# Substitutions in a minibinder against a bacterial IrrE N-terminal-like domain-containing protein

The target was a bacterial IrrE N-terminal-like domain-containing protein.

Target sequence: MYSHLEDYIYELYTKIGITKPSDMDMYLIAKLLGVVISYRKRPFRTEKEIVIDKGTIRSEWMMFGHEICHYLRHVGIQLAMNKLFIDLQEYQADYFSYHFCVPTFMLDKLEINCAEDIIKHFDVDYEFALRRLEMYENKQYTRSVSF

Starting minibinder: MSEVEKFKEIIFMLLEAVVEKTGKGEEEYKEIKEAFEDVDEISEELQELLVKVLVFLDALGFGDVGMELLEALANDEKSKEEIKEELKEILNSQ

All structures and binding outcomes here came from computation, and none was measured.

## Trial 1: V51L and A74G

Together, V51L and A74G were expected to enhance affinity. In binder helix 3, Val51 had rested against target Asp87 and Leu88, and the longer leucine also reached Tyr91. In binder helix 4, Gly74 gave up alanine's packing against target Gly76 and Ile77, leaving only light contacts. Covering more of the aromatic ring may have helped, though neither substitution was tested alone. Both entered the baseline.

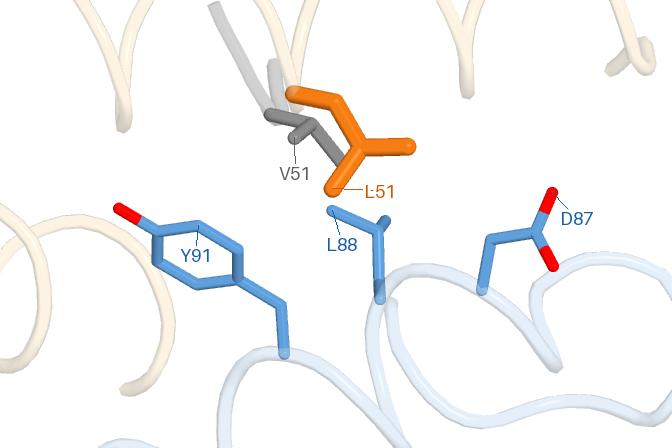
V51L, with the old side chain in gray, the new one in orange and target Asp87, Leu88 and Tyr91 in blue. In every panel, a dashed line is a polar contact in that particular model; a bond that most other predictions lack is treated as absent in the text.

## Trial 2: G63Y, M67L, E71D and I90L

The predicted effect of G63Y, M67L, E71D and I90L was strongly negative. The variant could not be placed reliably, so its contacts were unknown. In the baseline, binder Met67 lay against target Tyr91, Gln92 and Tyr95, while binder Glu71 formed a salt bridge with target Arg73. Shorter side chains may have lacked the reach, or tyrosine may have needed more room than binder Gly63 left.

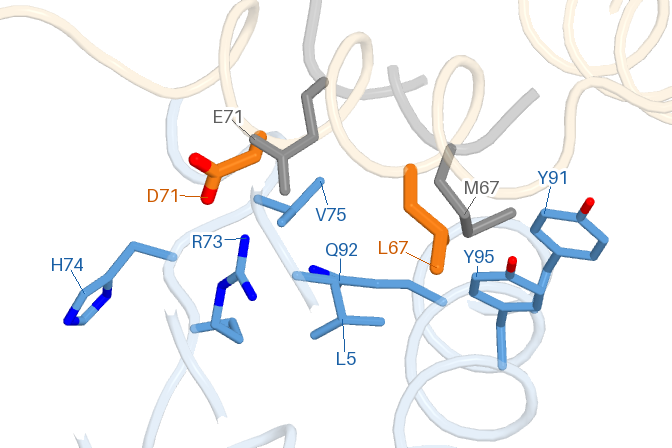
M67L and E71D, with target residues including Arg73, Tyr91, Gln92 and Tyr95.

## Trial 3: K24R and S93R

K24R and S93R left predicted affinity essentially unchanged. Binder loop position 24 made no lasting target contact with either side chain. In binder helix 5, Arg93 settled against target Met1, which serine had only brushed. That contact brought no evident benefit, and neither substitution was kept.

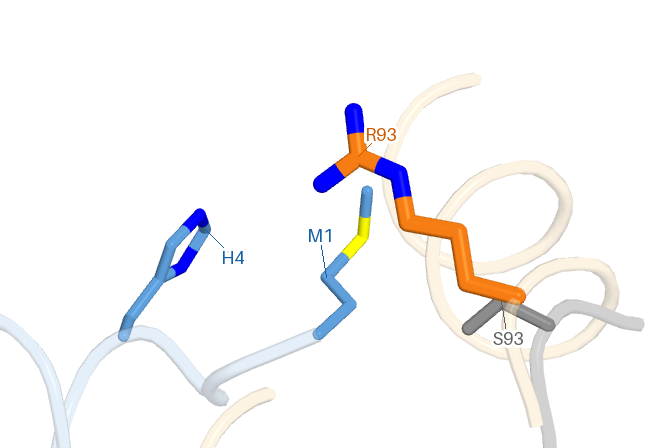
S93R beside target Met1 and His4.

## Trial 4: L51E, G63F and L70W

L51E, G63F and L70W gave a much poorer predicted binder. No dependable bound arrangement emerged. Binder Leu70 had nestled among target Ile77, Leu88 and Gln92, where tryptophan may have been too bulky. Glutamate at binder position 51 would also have replaced a hydrophobic contact with a negative charge near target Asp87. The separate costs could not be told apart.

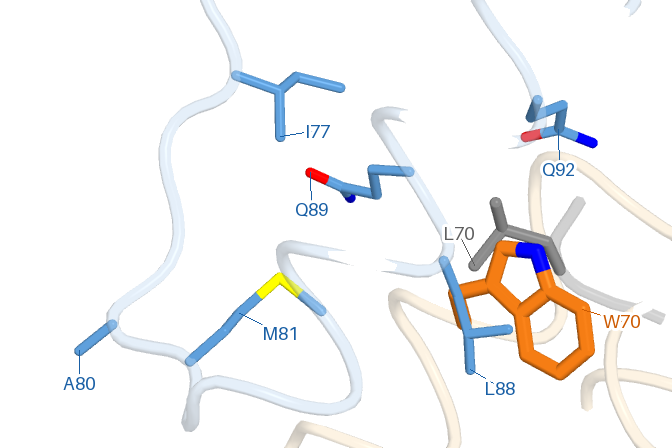
L70W among target residues including Ile77, Leu88 and Gln92.

## Trial 5: L50I, L51V, G74A and S93E

With L50I, L51V, G74A and S93E, the modelled interface deteriorated. Binder Ile50 and Val51 both retained target Leu88, but the former lost Phe85 and the latter lost Asp87 and Tyr91. Binder Ala74 made only glancing contacts, and Glu93 met target Met1. The set undid trial 1, so the result was consistent with a preference for Leu51, Gly74 or both in the binder.

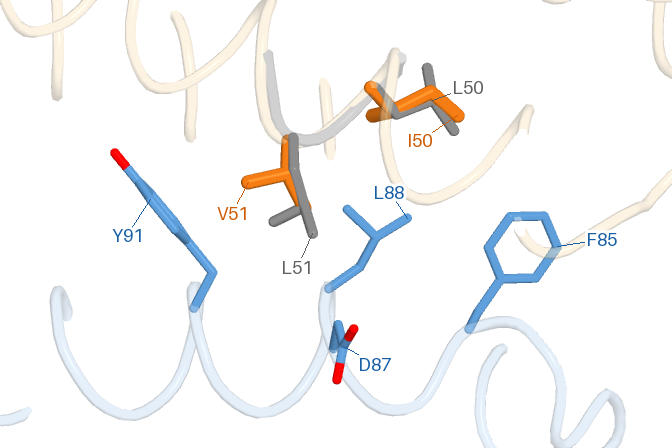
L51V and L50I with target Phe85, Asp87, Leu88 and Tyr91.

## Trial 6: E44D, L51R and E68T

E44D, L51R and E68T were expected to reduce affinity. Binder Arg51 still reached target Tyr91 but lost Asp87 and Leu88, forming no salt bridge despite its complementary charge. Binder Thr68 lost glutamate's hydrogen bond to target His4, although binder Ile90 gained contact there. Binder Asp44 only grazed target Leu84. The lost packing and hydrogen bond were both plausible causes.

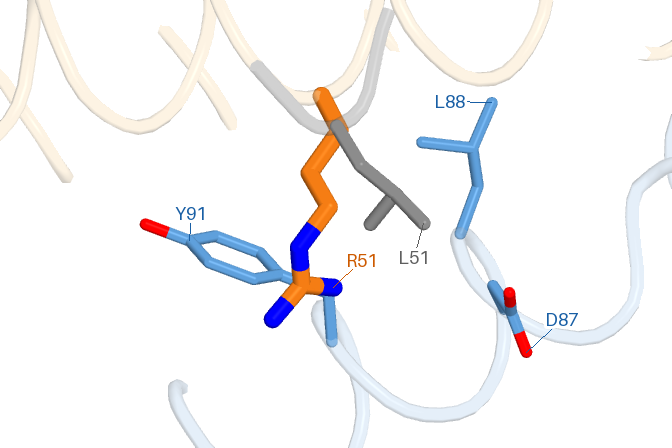
L51R with target Asp87, Leu88 and Tyr91.

## Trial 7: L54Q and G63S

After L54Q and G63S, the modelled interface deteriorated sharply. Binder Gln54 kept leucine's contact with target Tyr91, and Ser63 pressed against target Tyr95, but the pose shifted. Binder Asp64 lost its hydrogen bonding to target Tyr95, and new bonds to target Tyr91 and Gln92 did not compensate. A polar amide may have covered the ring less well than leucine, or serine may have crowded a close approach.

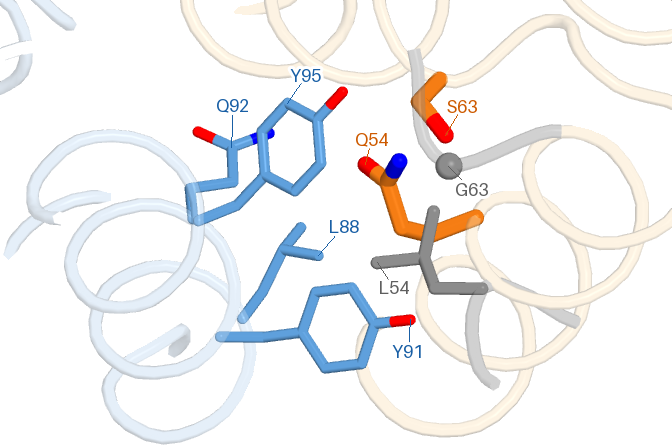
L54Q and G63S with target Leu88, Tyr91, Gln92 and Tyr95.

## Trial 8: L50M, L51V and M67E

L50M, L51V and M67E had a large negative predicted effect. Binder Glu67 gained a hydrogen bond to target Gln92, yet both it and Val51 lost target Tyr91. Binder Met50 and Leu46 no longer lay against target Phe85. The design probably suffered from reduced aromatic contact and from placing a carboxylate, which is costly to remove from water, where methionine had been.

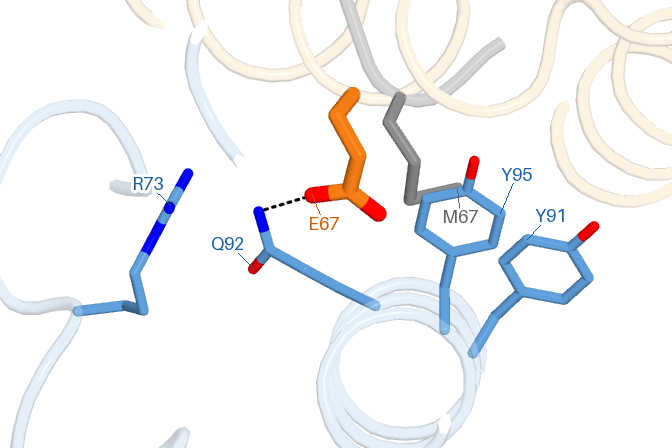
M67E with target Arg73, Tyr91, Gln92 and Tyr95.

## Trial 9: D76P and S93R

The predicted effect of D76P and S93R was neutral. Binder loop position 76 had no persistent target partner before or after, and binder Arg93 again leaned on target Met1. As in trial 3, that contact seemed to add little, and the trial 1 design remained the baseline.

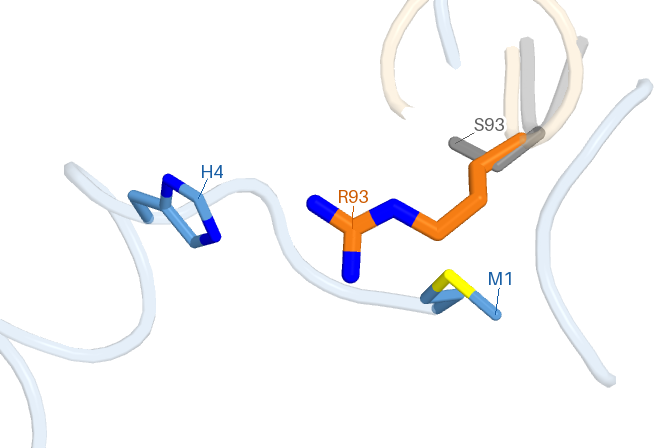
S93R with target Met1 and His4.

## Trial 10: I42V, D58N, L70F and E71R

I42V, D58N, L70F and E71R were expected to reduce affinity greatly. Binder Asp58 had paired with target Arg131, and binder Glu71 with target Arg73. Neutralizing one acid and reversing the other's charge removed those salt bridges, a likely part of the cost. Binder Phe70 also lost target Gln92, and binder Met67 lost target Tyr91. In the binder loop, Val42 preserved the contact with target Phe85.

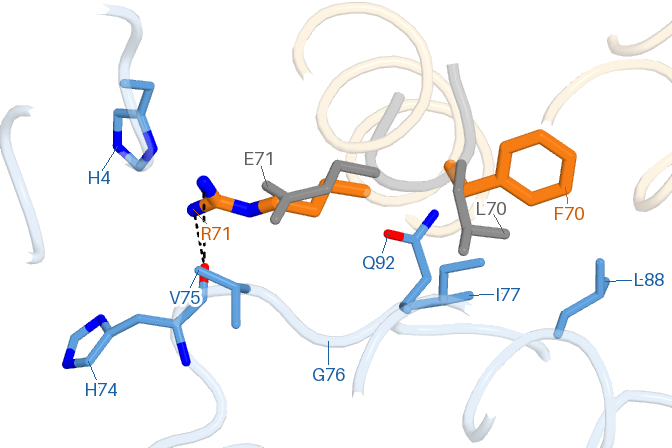
L70F and E71R, with target residues including Val75, Ile77, Leu88 and Gln92.

## Trial 11: Q47W, L54W and G61V

The variant carrying Q47W, L54W and G61V was a far poorer predicted binder. Its position on the target was too uncertain to read contacts from. Gln47, in binder helix 3, had hydrogen-bonded to the target backbone at Leu84, Ile86, Asp87 and Leu88. Large indole rings there and opposite target Tyr91 may have kept the helix from seating, while valine may have strained the loop at binder position 61.

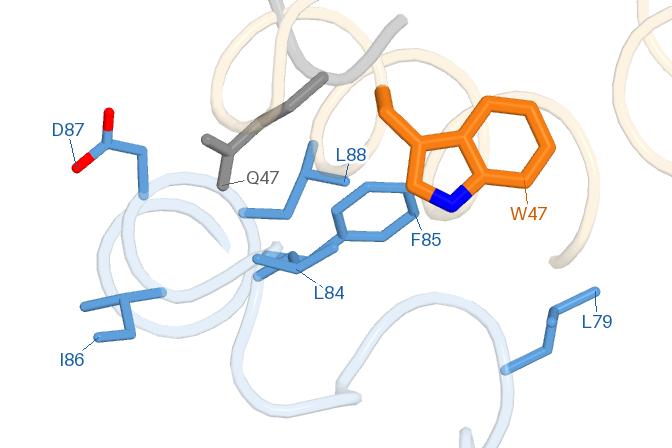
Q47W, with the variant overlaid on the baseline pose, near target Leu79 and Leu84 through Leu88.

## Trial 12: Q47V and E71F

For Q47V with E71F, the predicted effect was negative. Binder Val47 exchanged glutamine's hydrogen bonds for nonpolar contact with target Leu84, Phe85 and Leu88. Binder Phe71 lay against target Arg73 but could not form a salt bridge, and binder Leu50 lost target Phe85. Either substitution could have been responsible.

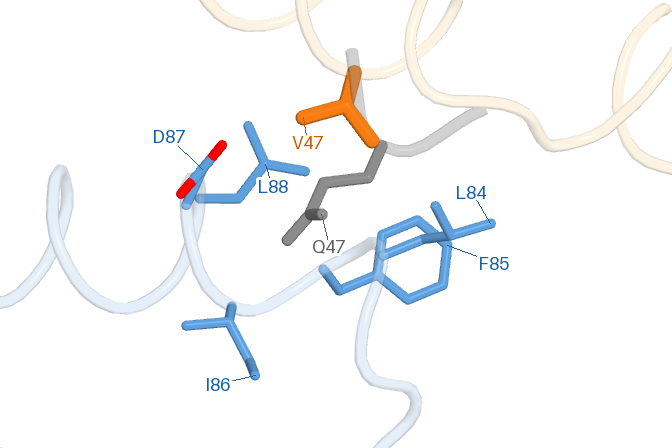
Q47V alongside target Leu84 through Leu88.

## Trial 13: M67Y, L70M and G74M

M67Y, L70M and G74M produced a poorer predicted binder. Binder Tyr67 reached target Leu5 and Phe96 but left Tyr91, binder Met70 lost target Ile77, and binder Met74 found target Gln89. Further contacts appeared elsewhere, including a hydrogen bond from binder Glu71 to target Gln92. This mix of gains and losses did not clearly explain the outcome.

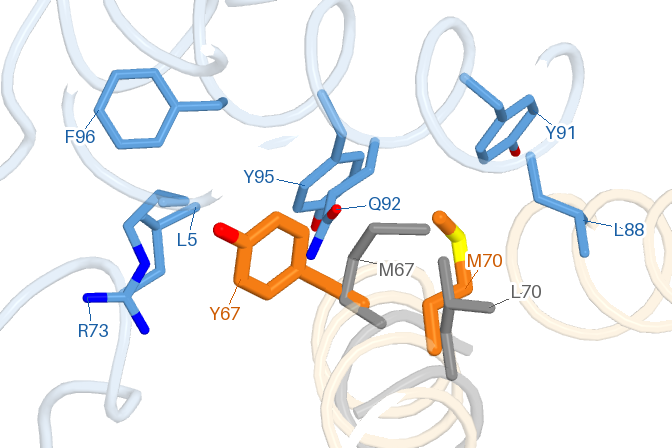
M67Y and L70M, with target residues including Leu5, Leu88, Tyr91, Tyr95 and Phe96.

## Trial 14: L50M, V55K, E68D and S93R

With L50M, V55K, E68D and S93R, the modelled interface improved. Binder Met50 kept target Leu88 but lost Phe85, and binder Lys55 maintained valine's contact with target Tyr91, presumably through its hydrocarbon stem. Binder Asp68 preserved the hydrogen bond to target His4, while binder Ile90 and Arg93 settled against target His4 and Met1, respectively.

These modest changes revealed no single cause, and S93R had already appeared in two neutral trials. All four substitutions joined the baseline.

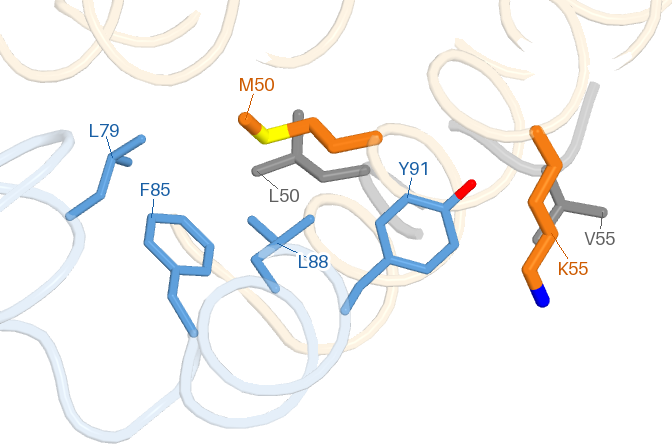
L50M and V55K with target Leu79, Phe85, Leu88 and Tyr91.

## Trial 15: E3L, Q47V and I90A

E3L, Q47V and I90A gave a better predicted binder. Binder Val47 lost glutamine's hydrogen bonds and sat against target Leu84 and Phe85. Binder Leu3, in helix 1, only skimmed target Gln78, and binder Ala90 loosened the contact with target His4. Elsewhere, the backbone of binder Leu73 gained a hydrogen bond to target Gln78, and binder Gly74 bonded backbone to backbone with target Ile77 and Gln78.

Smaller side chains may have let the end of helix 4 settle closer. Since Q47V had also featured in the unfavorable trial 12, its value could not be separated from its context. All three substitutions were carried forward.

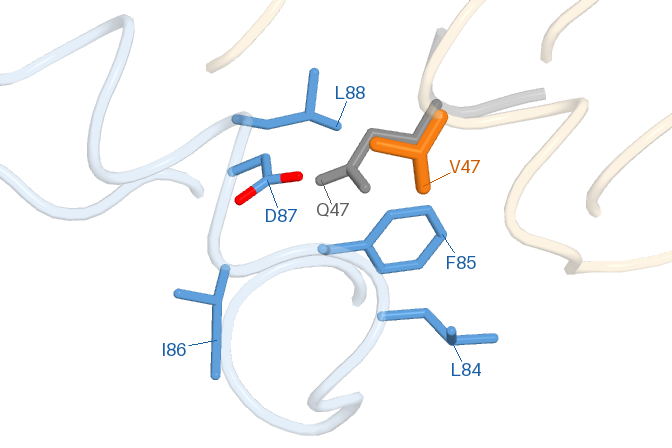
Q47V with target Leu84, Phe85, Ile86, Asp87 and Leu88.

## Trial 16: L51E, D64S and L73G

L51E, D64S and L73G were expected to reduce affinity substantially. In binder helix 4, Ser64 kept hydrogen bonds to target Ser3 and Tyr95 but lost aspartate's bond to His99 and salt bridge to Lys139. Removing a like charge near target Glu6 evidently did not offset the set's losses. Binder Glu51 retained only target Leu88, binder Gly73 lost target Gln78, and binder Gly74 lost its bond to target Ile77, perhaps because the extra glycine loosened the helix end.

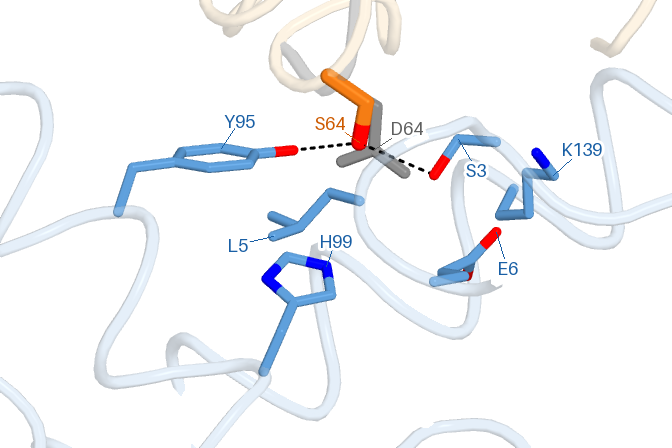
D64S, with target residues including Ser3, Glu6, Tyr95, His99 and Lys139.

## Trial 17: L51V, M67E, D68E and G74E

Under L51V, M67E, D68E and G74E, the modelled interface deteriorated severely. As in trial 8, binder Val51 and Glu67 both lost target Tyr91. Binder Glu74 bonded to the backbone of target Gly76 but forfeited glycine's bonds to Ile77 and Gln78. Binder Glu68 stayed with target His4, while binder Arg93 lost target Tyr2 and Ser3. Lost aromatic packing and backbone pairing probably both contributed.

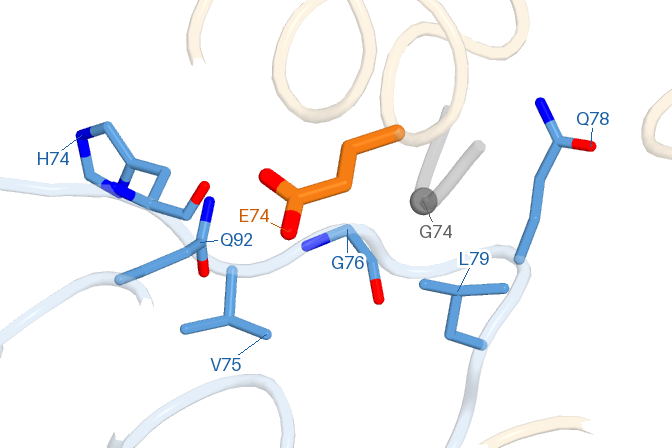
G74E, with target residues including Val75, Gly76, Gln78 and Leu79.

## Trial 18: F7N, L54R and G74L

The predicted effect of F7N, L54R and G74L was heavily negative. No trustworthy placement was obtained. Binder Phe7 had covered target Leu79, and binder Leu54 target Tyr91, so polar replacements may have weakened both hydrophobic contacts. Leucine at binder position 74 may also have obstructed the backbone pairing with target Ile77 and Gln78. The baseline was retained.

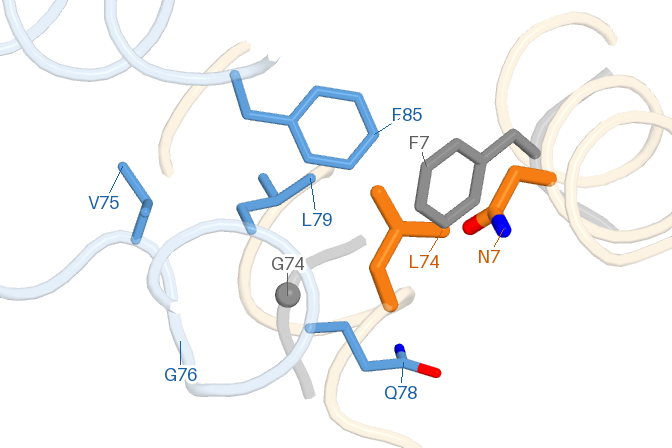
G74L and F7N, with the variant overlaid on the baseline pose, near target Val75, Gly76, Gln78, Leu79 and Phe85.

## The resulting design

The best design came from trial 15 and carried E3L, Q47V, L50M, V51L, V55K, E68D, A74G, I90A and S93R. It was a far better predicted binder than the start, with a confidently modelled interface.

Final sequence: MSLVEKFKEIIFMLLEAVVEKTGKGEEEYKEIKEAFEDVDEISEELVELMLKVLKFLDALGFGDVGMDLLEALGNDEKSKEEIKEELKEALNRQ

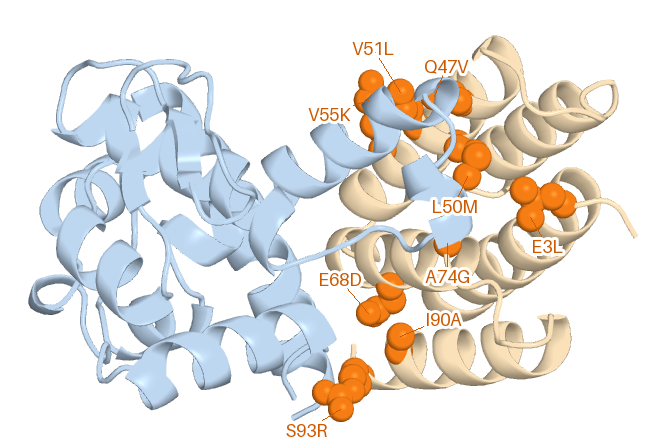
The final complex, with the target in pale blue, the binder in pale orange and side chains that differed from the start as orange spheres.

## What the predictions favored

Every trial combined substitutions, so these preferences were inferred. The predictions favored a hydrophobic binder face over target Leu84, Phe85, Leu88, Tyr91 and Tyr95. Binder Leu51, Leu54, Met67 and Leu70 formed its center, supported by Ile42, Leu46, Val47 and Met50. Binder positions 47, 50 and 55 accepted some change.

Around that face, they favored acidic binder residues: Asp58 for target Arg131, Asp64 for target Lys139 and His99, Glu71 for target Arg73, and aspartate or glutamate at 68 for target His4. Glycine suited binder position 74, where the backbone paired with target Ile77 and Gln78.

They disfavored designs with charged or polar replacements at binder positions 51, 54 and 67, aromatic bulk at 54, 63, 67 or 70, or larger residues at 74. New hydrogen bonds did not rescue variants that had given up central packing or salt bridges.